Engineer: The target is the Culicoides protein CSON008397: MRPNLTFLVFLGTILSSSAYDMARLNPVYESCKLNFPNIQTFPTIEQMTSINFETADPQIKCFIHCLSESTGEVDANGVLVTSGLLAMGWSDEGKVSSAVNECIGIKGIDKCDTSYQQYGCFMMKMM

The starting minibinder is: MPPFPMSRFSLSQKRRMLPRAQEMEKELEEKIAEEEDGEKREKLELQLSNVQFMKNALQTLLAQQ

A model of the two together, with the target as the first chain:
């Protein structure tokens, strides 16, 4: 058998879909959980993509903000950070910077809502 | 890319987002295949894993209709 790039990419794809999500996100997820001792049941990483934010418990809203802040994509006030977004895979710098500038003026009810509203705006501009 | 509440987006928005995520994935895969520097490749692989998470979330949500 010739272990080459094509073979490794195939195996990496299989491992990526099952392993990398937890290994990369798990430390941020576990660290953020420590800031929310009153949350009895945390949504799993997979469950969070389907949460209805507008009706969610306020502490869950701020847990989601903590994740975005910990990746560097928003700051402590919920405001988008271009360099953090680029580091996490958004491309290219000109398009990302432009989208950030179009969304950065949005203010939510609090920092956790601000981060939700700005990131949602950003995704709509980028995708 | 954090686990963002993608249910805020309409069905038609998610349907447009999925091919964009697939395009981002392909672009990163091509860059990784061409990158000879191990450190730069590792950074690109981290970015690819983030895009793949978003793609998988969109696929799951669209399958649930």
């Amino acid at each position: 058998m010739r272990p080459n790039l094509t073979f490794l990419v195939f195996l990496g794809t299989i491992l990526s879909s099952s392993a990398y999500d937890m290994a990369r996100l798990n430390p941020v997820y576990e660290s953020c959980k420590l800031n929310f001792p009153n949350i009895q049941t945390f949504p799993t990483i997979e469950q969070m993509t389907s949460i209805n934010f507008e009706t969610a418990d306020p502490q869950i809203k701020c847990f989601i903000h903590c994740l975005s802040e910990s990746t560097g994509e928003v700051d402590a006030n919920g405001v988008l950070v271009t360099s953090g977004l680029l580091a996490m895979g958004w491309s290219d710098e000109g398009k990302v910077s432009s989208a950030v500038n179009e969304c950065i003026g949005i203010k939510g009810i609090d920092k956790c809502d601000t981060s939700y509203q700005q990131y949602g705006c950003f995704m709509m501009k980028m995708m | 890319m954090p686990p963002f509440p993608m249910s805020r987006f309409s069905l038609s928005q998610k349907r447009r987002m999925l091919p964009r995520a697939q395009e981002m994935e392909k672009e990163l895969e091509e860059k990784i295949a061409e990158e000879e520097d191990g450190e730069k490749r590792e950074k690109l692989e981290l970015q690819l894993s983030n895009v793949q998470f978003m793609k998988n979330a969109l696929q799951t949500l669209l399958a649930q209709q």

Analyst: Every structure and binding outcome here is predicted, not measured.

Engineer: Binder Arg20 touches target Met127, near the similarly charged Lys95. Is R20E an improvement or a regression from our reference, the starting design?

Analyst: A large predicted regression. The mutant has no reliable bound arrangement, so contacts cannot explain it. Reversing the charge looks attractive, but may sacrifice useful packing by arginine's long side chain.

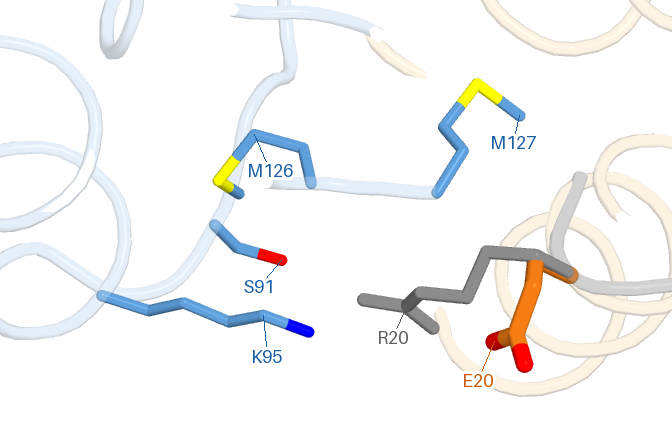
R20E overlaid on the reference pose, with the old side chain gray, the new orange, and target residues including Lys95 and Met127 blue. The close-ups each come from a single predicted structure, whose polar contacts are dashed; the text follows the consensus of the predictions, so the two can differ.

Engineer: Binder Arg8 rests against target Tyr116 and Gly120, and binder Leu61 against target Ser50. Is R8L+L61F worth synthesizing for tighter binding?

Analyst: No, it is predicted to bind far worse. The binder cannot be placed with confidence, and neither mutation can be blamed alone.

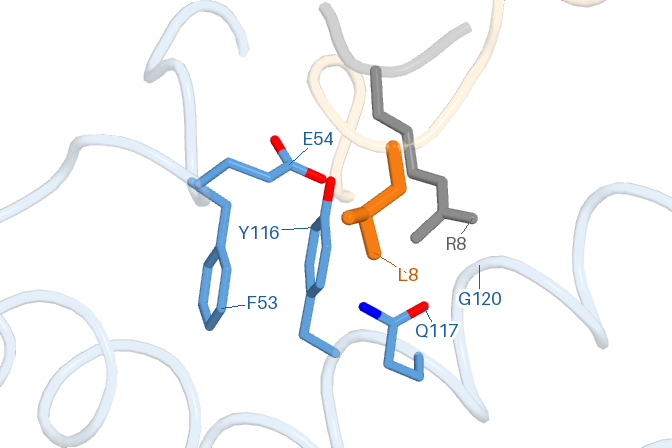
R8L overlaid on the reference pose, with target Tyr116, Gln117 and Gly120.

Engineer: Binder Pro3 nestles against target Ile45, Met48 and Leu67. Any binding penalty from P3R?

Analyst: Yes, a predicted penalty. Arginine keeps target Ile45 and reaches Leu25, but loses Met48 and Leu67. This greasy patch probably prefers a compact, uncharged residue.

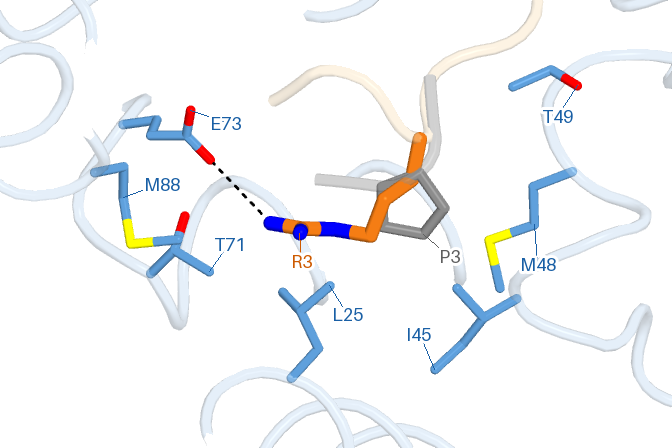
P3R with target Leu25, Ile45 and Met48.

Engineer: Binder Ala33, in the first helix, makes no lasting target contact. Does A33I bind better or worse than the reference?

Analyst: Worse; predicted binding drops. Isoleucine makes no lasting contact either, so the interface offers no explanation.

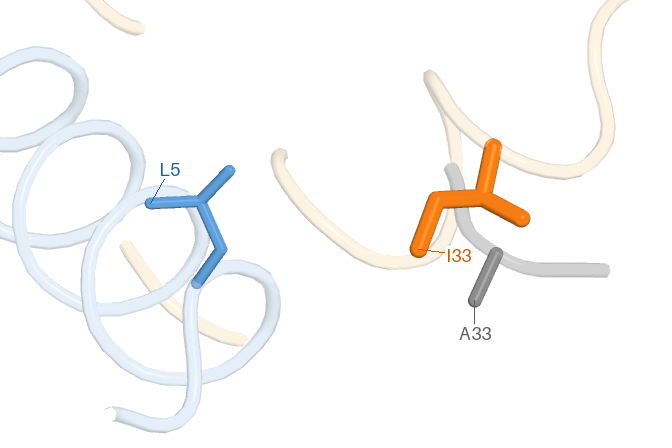
A33I with target Leu5.

Engineer: Binder Met17, in the same helix, lies against target Met123 and Met127. Would M17F disrupt binding?

Analyst: Yes, severely in the prediction, which yields no dependable complex. A rigid ring may fit these methionines less well than a flexible chain does.

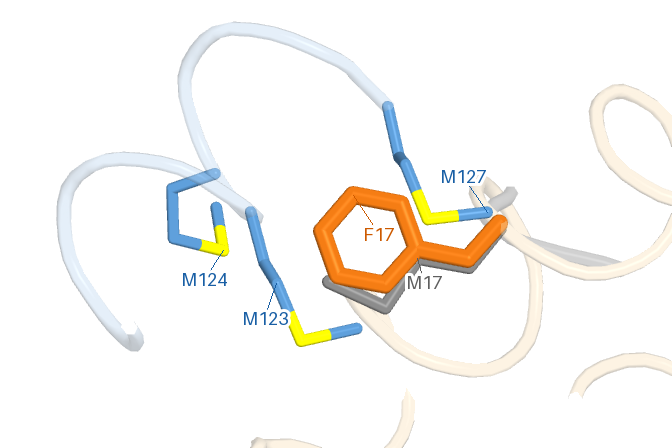
M17F overlaid on the reference pose, with target Met123, Met124 and Met127.

Engineer: Binder Pro2, in the opening loop, touches target Ser68, Glu73 and Tyr119. Binder Ser49, in the second helix, touches target Tyr20. What does P2I+S49A do to affinity?

Analyst: It raises predicted affinity, and this mutant becomes the reference. Binder Ile2 meets target Leu67, Ser68 and Tyr119, and its backbone hydrogen-bonds to that tyrosine. Binder Ala49 only grazes target Ser17, Tyr20 and Asp21. Replacing proline frees a backbone NH and adds a branched hydrophobic chain, which may help, but the two mutations' effects cannot be separated.

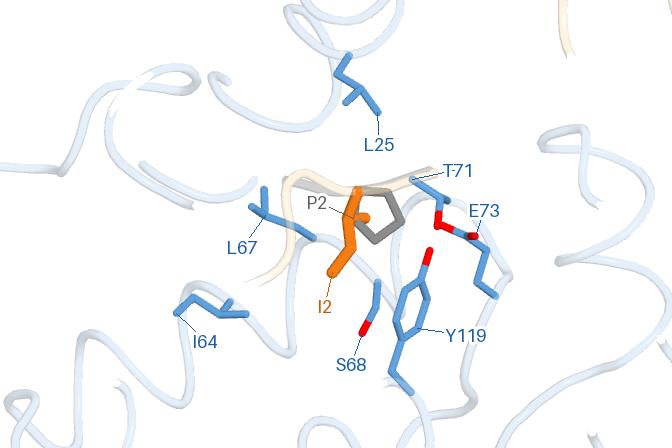
P2I with target Leu67, Ser68 and Tyr119.

Engineer: Binder Arg8 now touches target Tyr116 and Gly120, hydrogen-bonding to Gln117 and, through its own backbone, to Tyr116. Is R8Q an improvement or a regression?

Analyst: A predicted improvement, so R8Q joins P2I+S49A in the reference. Glutamine gives up target Gln117 and Gly120, but keeps both Tyr116 interactions and adds a hydrogen bond to that residue's backbone. Its neutral amide may have just the reach for this.

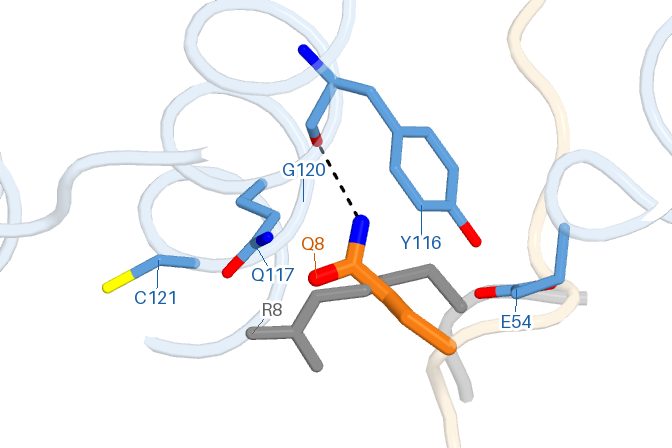
R8Q with target Tyr116, Gln117 and Gly120.

Engineer: With binder Gln8 holding target Tyr116 that way, is Q8T worth making for tighter binding?

Analyst: No, it is expected to bind worse. Threonine still touches target Tyr116, but bonds to the backbone of target Phe53 instead. Binder Ser7 loses its hydrogen bonds to both, suggesting that the shorter side chain unsettles the local network.

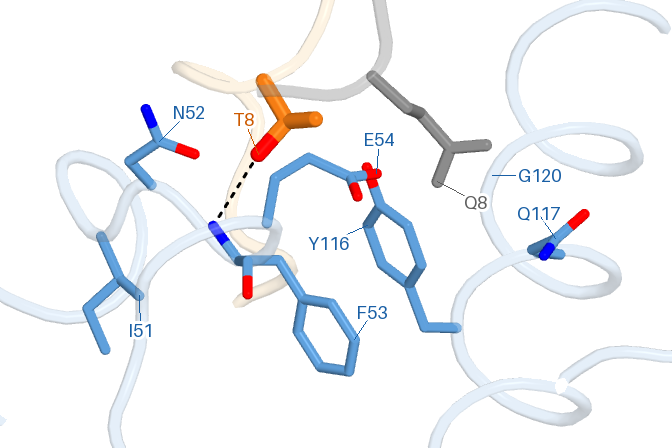
Q8T with target Phe53 and Tyr116.

Engineer: Binder Pro5 sits among target Ile51, Phe53, Ile64 and Tyr116. Any penalty from P5W?

Analyst: Yes, a large predicted penalty. Tryptophan lies against target Tyr119 and Met123 instead, while binder Ile2 loses its hold on target Ser68 and Tyr119. The ring is probably too big for proline's pocket.

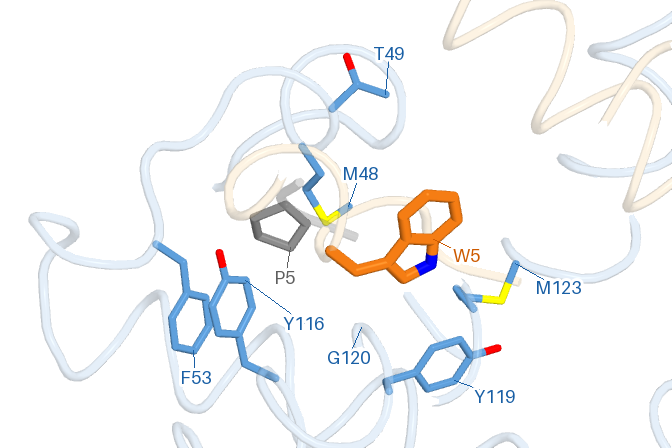
P5W with target Phe53, Tyr116, Tyr119 and Met123.

Engineer: In the second helix, binder Ala49 brushes target Asp21, and binder Ala57 touches target Thr49. If I order A49Y+A57T, should I expect better or worse binding?

Analyst: Worse; predicted binding drops sharply. Tyrosine rests on target Asp21 and threonine keeps target Thr49, but binder Gln47 loses its bond to the backbone of target Ser91, and binder Asn50 leaves target Trp90. Added bulk at either position might nudge the helix.

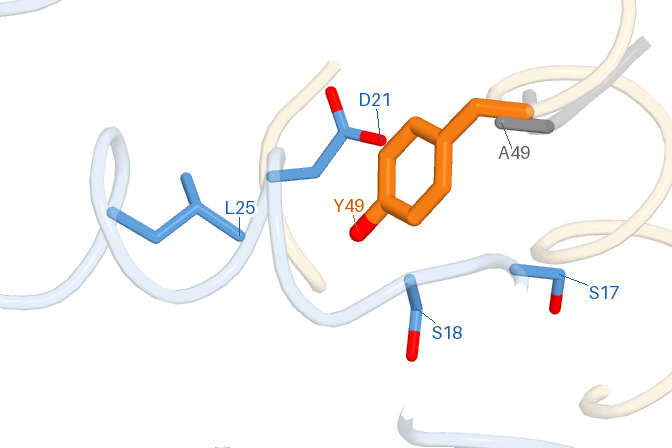
A49Y with target Ser17, Asp21 and Leu25.

Engineer: Binder Phe4 contacts target Tyr119, Gly120 and Met123. Would F4M disrupt binding?

Analyst: No, modelled binding looks about the same, and the reference keeps phenylalanine. Methionine meets target Ile64, Tyr116 and Tyr119, apparently trading one set of hydrophobic contacts for another.

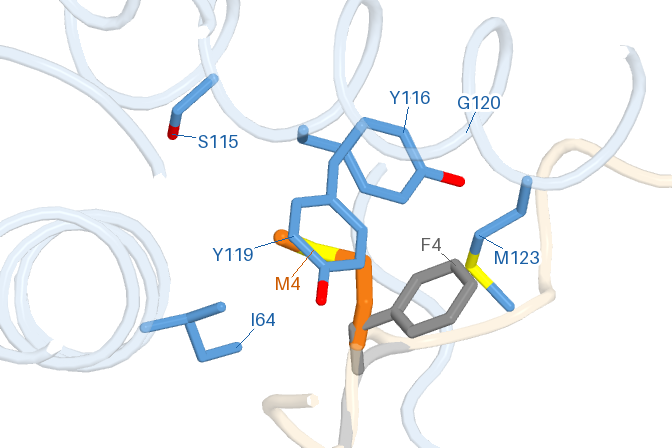
F4M with target Ile64, Tyr116, Tyr119 and Met123.

Engineer: Returning to binder Pro5, amid target Ile51, Phe53, Ile64 and Tyr116, what does P5D do to affinity?

Analyst: It greatly reduces predicted affinity, leaving no convincing placement. Burying a charge among those hydrophobic residues is probably costly, and the loop also loses proline's stiffness.

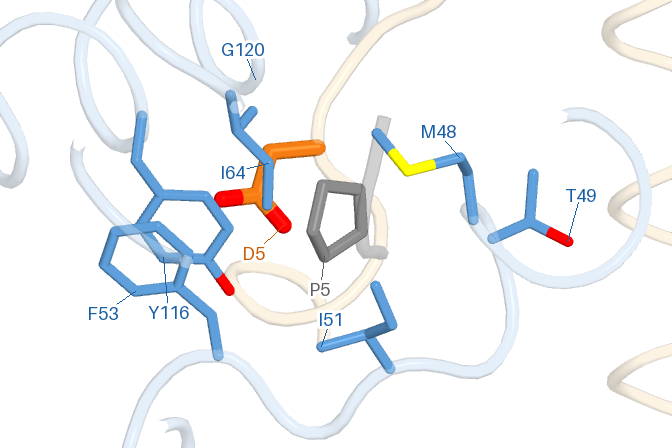
P5D overlaid on the reference pose, with target Ile51, Phe53, Ile64 and Tyr116.

Engineer: Binder Ile2 touches target Leu67, Ser68 and Tyr119, and binder Phe4 touches target Tyr119, Gly120 and Met123. Is I2S+F4L an improvement or a regression?

Analyst: A large computed regression. Serine keeps only target Tyr119, without the backbone hydrogen bond, and leucine keeps only Met123. Binder Pro5 also loses target Ile51 and Phe53. Together, the smaller side chains probably underfill the site.

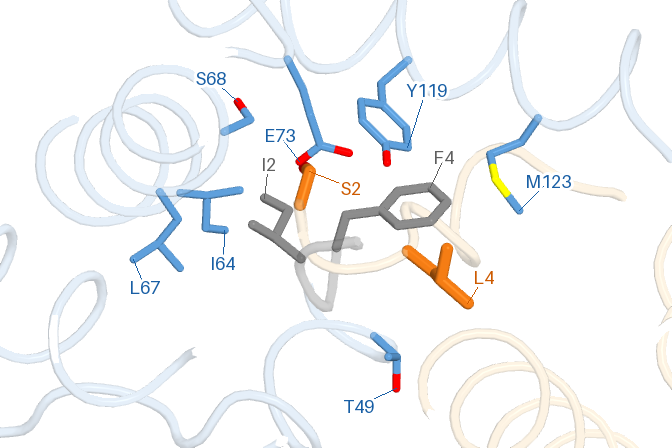
I2S+F4L with target Leu67, Ser68, Tyr119 and Met123.

Engineer: Binder Pro3 meets target Leu25, Ile45 and Met48. Binder Asn50 touches target Trp90 and hydrogen-bonds to the backbone of Met88. Is P3F+N50L worth synthesizing?

Analyst: No, predicted binding is far worse. The binder shifts, with phenylalanine touching only target Met48 and leucine touching target Leu25 and Met88. Leucine cannot replace asparagine's side-chain hydrogen bond, and phenylalanine may crowd the loop; either could be responsible.

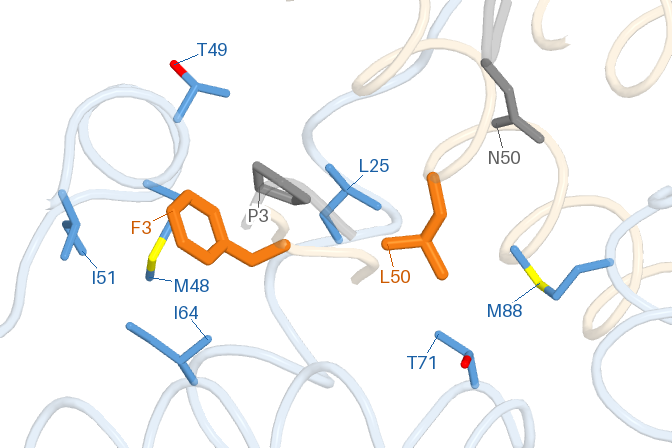
P3F+N50L with target Leu25, Met48 and Met88.

Engineer: Binder Pro5 occupies its hydrophobic pocket, while binder Val51 skims target Trp90 and Met127. Any penalty from P5K+V51I?

Analyst: Yes, a heavy predicted penalty, with no well-defined complex. A mismatch between lysine and the pocket would fit the earlier Pro5 mutants, though V51I may contribute.

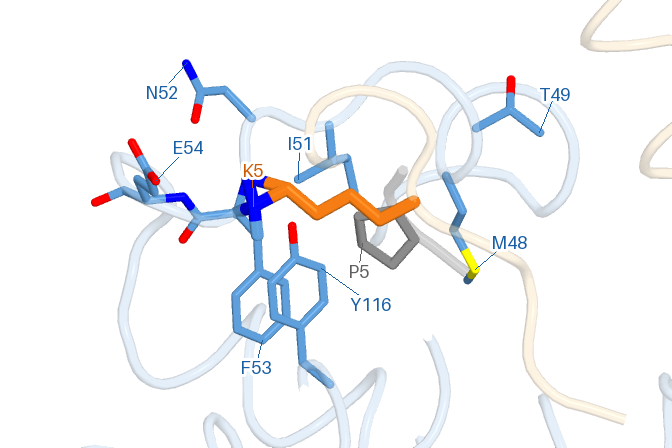
P5K with target Ile51, Phe53 and Tyr116.

Engineer: Binder Phe9, in the loop, lies against target Gly120 and Met124. Does F9W bind better or worse than the reference?

Analyst: Much worse, by prediction. Tryptophan touches target Met123 and Met124 but leaves Gly120, and binder Ser7 loses hydrogen bonds to target Phe53 and Tyr116. The larger ring may displace the neighboring loop residues.

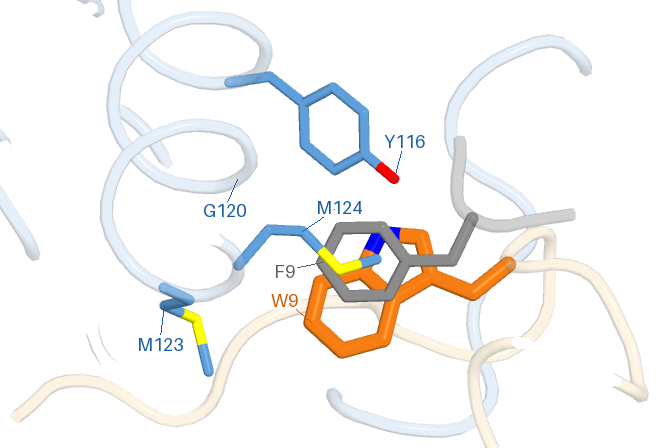
F9W with target Gly120, Met123 and Met124.

Engineer: Binder Met17 now touches target Met124 and Met127. Would M17Y disrupt binding?

Analyst: Yes, modelled binding is badly disrupted. Tyrosine keeps only target Met127, the binder moves, and its Ile2 loses target Leu67 and the hydrogen bond to Tyr119. As with M17F, an aromatic ring seems to fit poorly.

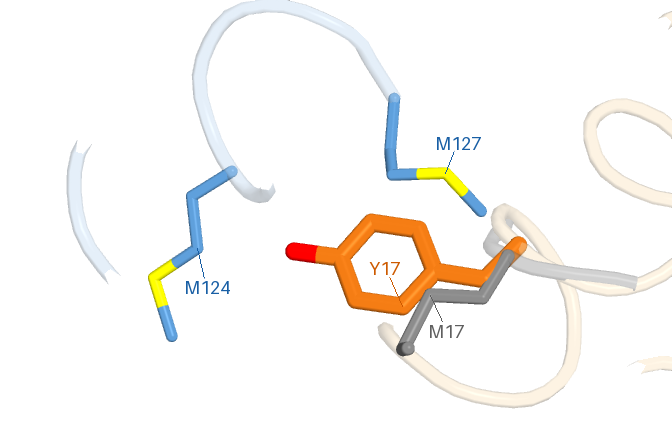
M17Y with target Met124 and Met127, the old binder overlaid on the new pose.

Engineer: Binder Gln13, in the first helix, touches target Met124, and binder Ala49 just reaches target Asp21. What does Q13E+A49S do to affinity?

Analyst: It reduces predicted affinity. Both positions keep their partners, so the local contacts don't explain it. Elsewhere, binder Gln47 loses its bond to the backbone of target Ser91, and binder Asn50 leaves target Trp90, but neither mutation can be singled out.

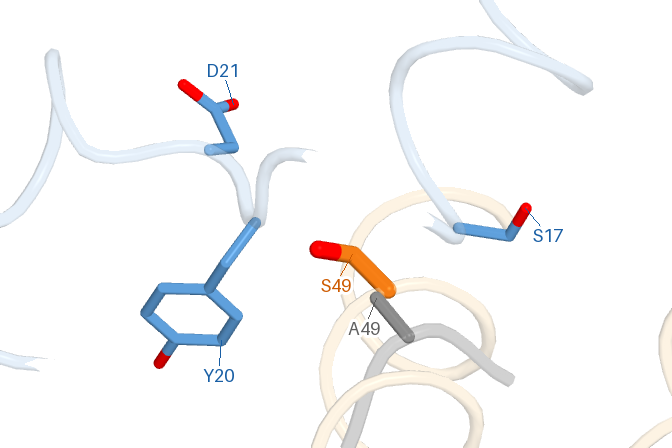
A49S with target Ser17, Tyr20 and Asp21.

Engineer: Which design comes out best?

Analyst: P2I+R8Q+S49A, which has a confidently modelled interface and is predicted to bind far better than the start: MIPFPMSQFSLSQKRRMLPRAQEMEKELEEKIAEEEDGEKREKLELQLANVQFMKNALQTLLAQQ

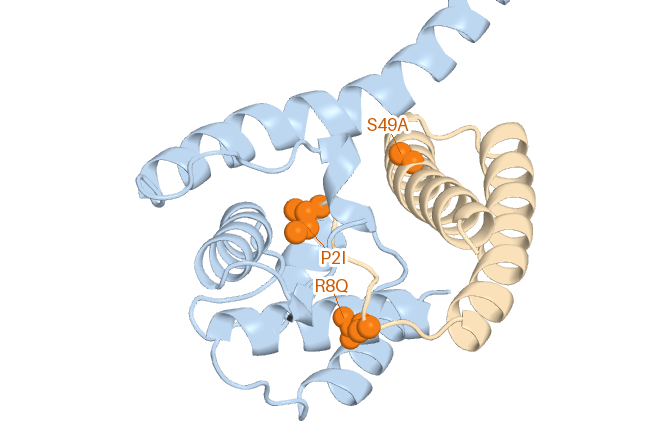
The final complex, target pale blue and binder pale orange, with the P2I+R8Q+S49A side chains as orange spheres.

Engineer: What does this target want from a binder?

Analyst: The predictions favor a closely fitted, largely hydrophobic opening loop. That means isoleucine at binder position 2, though its gain comes paired with S49A, and compact prolines at 3 and 5, the latter among target Ile51, Phe53, Ile64 and Tyr116. Binder position 4 accepts phenylalanine or methionine, while 9 prefers phenylalanine to tryptophan. Binder Ser7 and Gln8 supply hydrogen bonds around target Tyr116, with glutamine favored over arginine or threonine.

On the binder's helices, the predictions favor flexible Met17 and long Arg20 against the target's C-terminal methionines. Less certainly, they favor a small residue at 49, and Gln47 and Asn50 bonding to the target's backbone. They disfavor charge at 3 or 5, extra bulk at 5 or 9, aromatic rings at 17, glutamate at 20, and shrinking 2 and 4 together.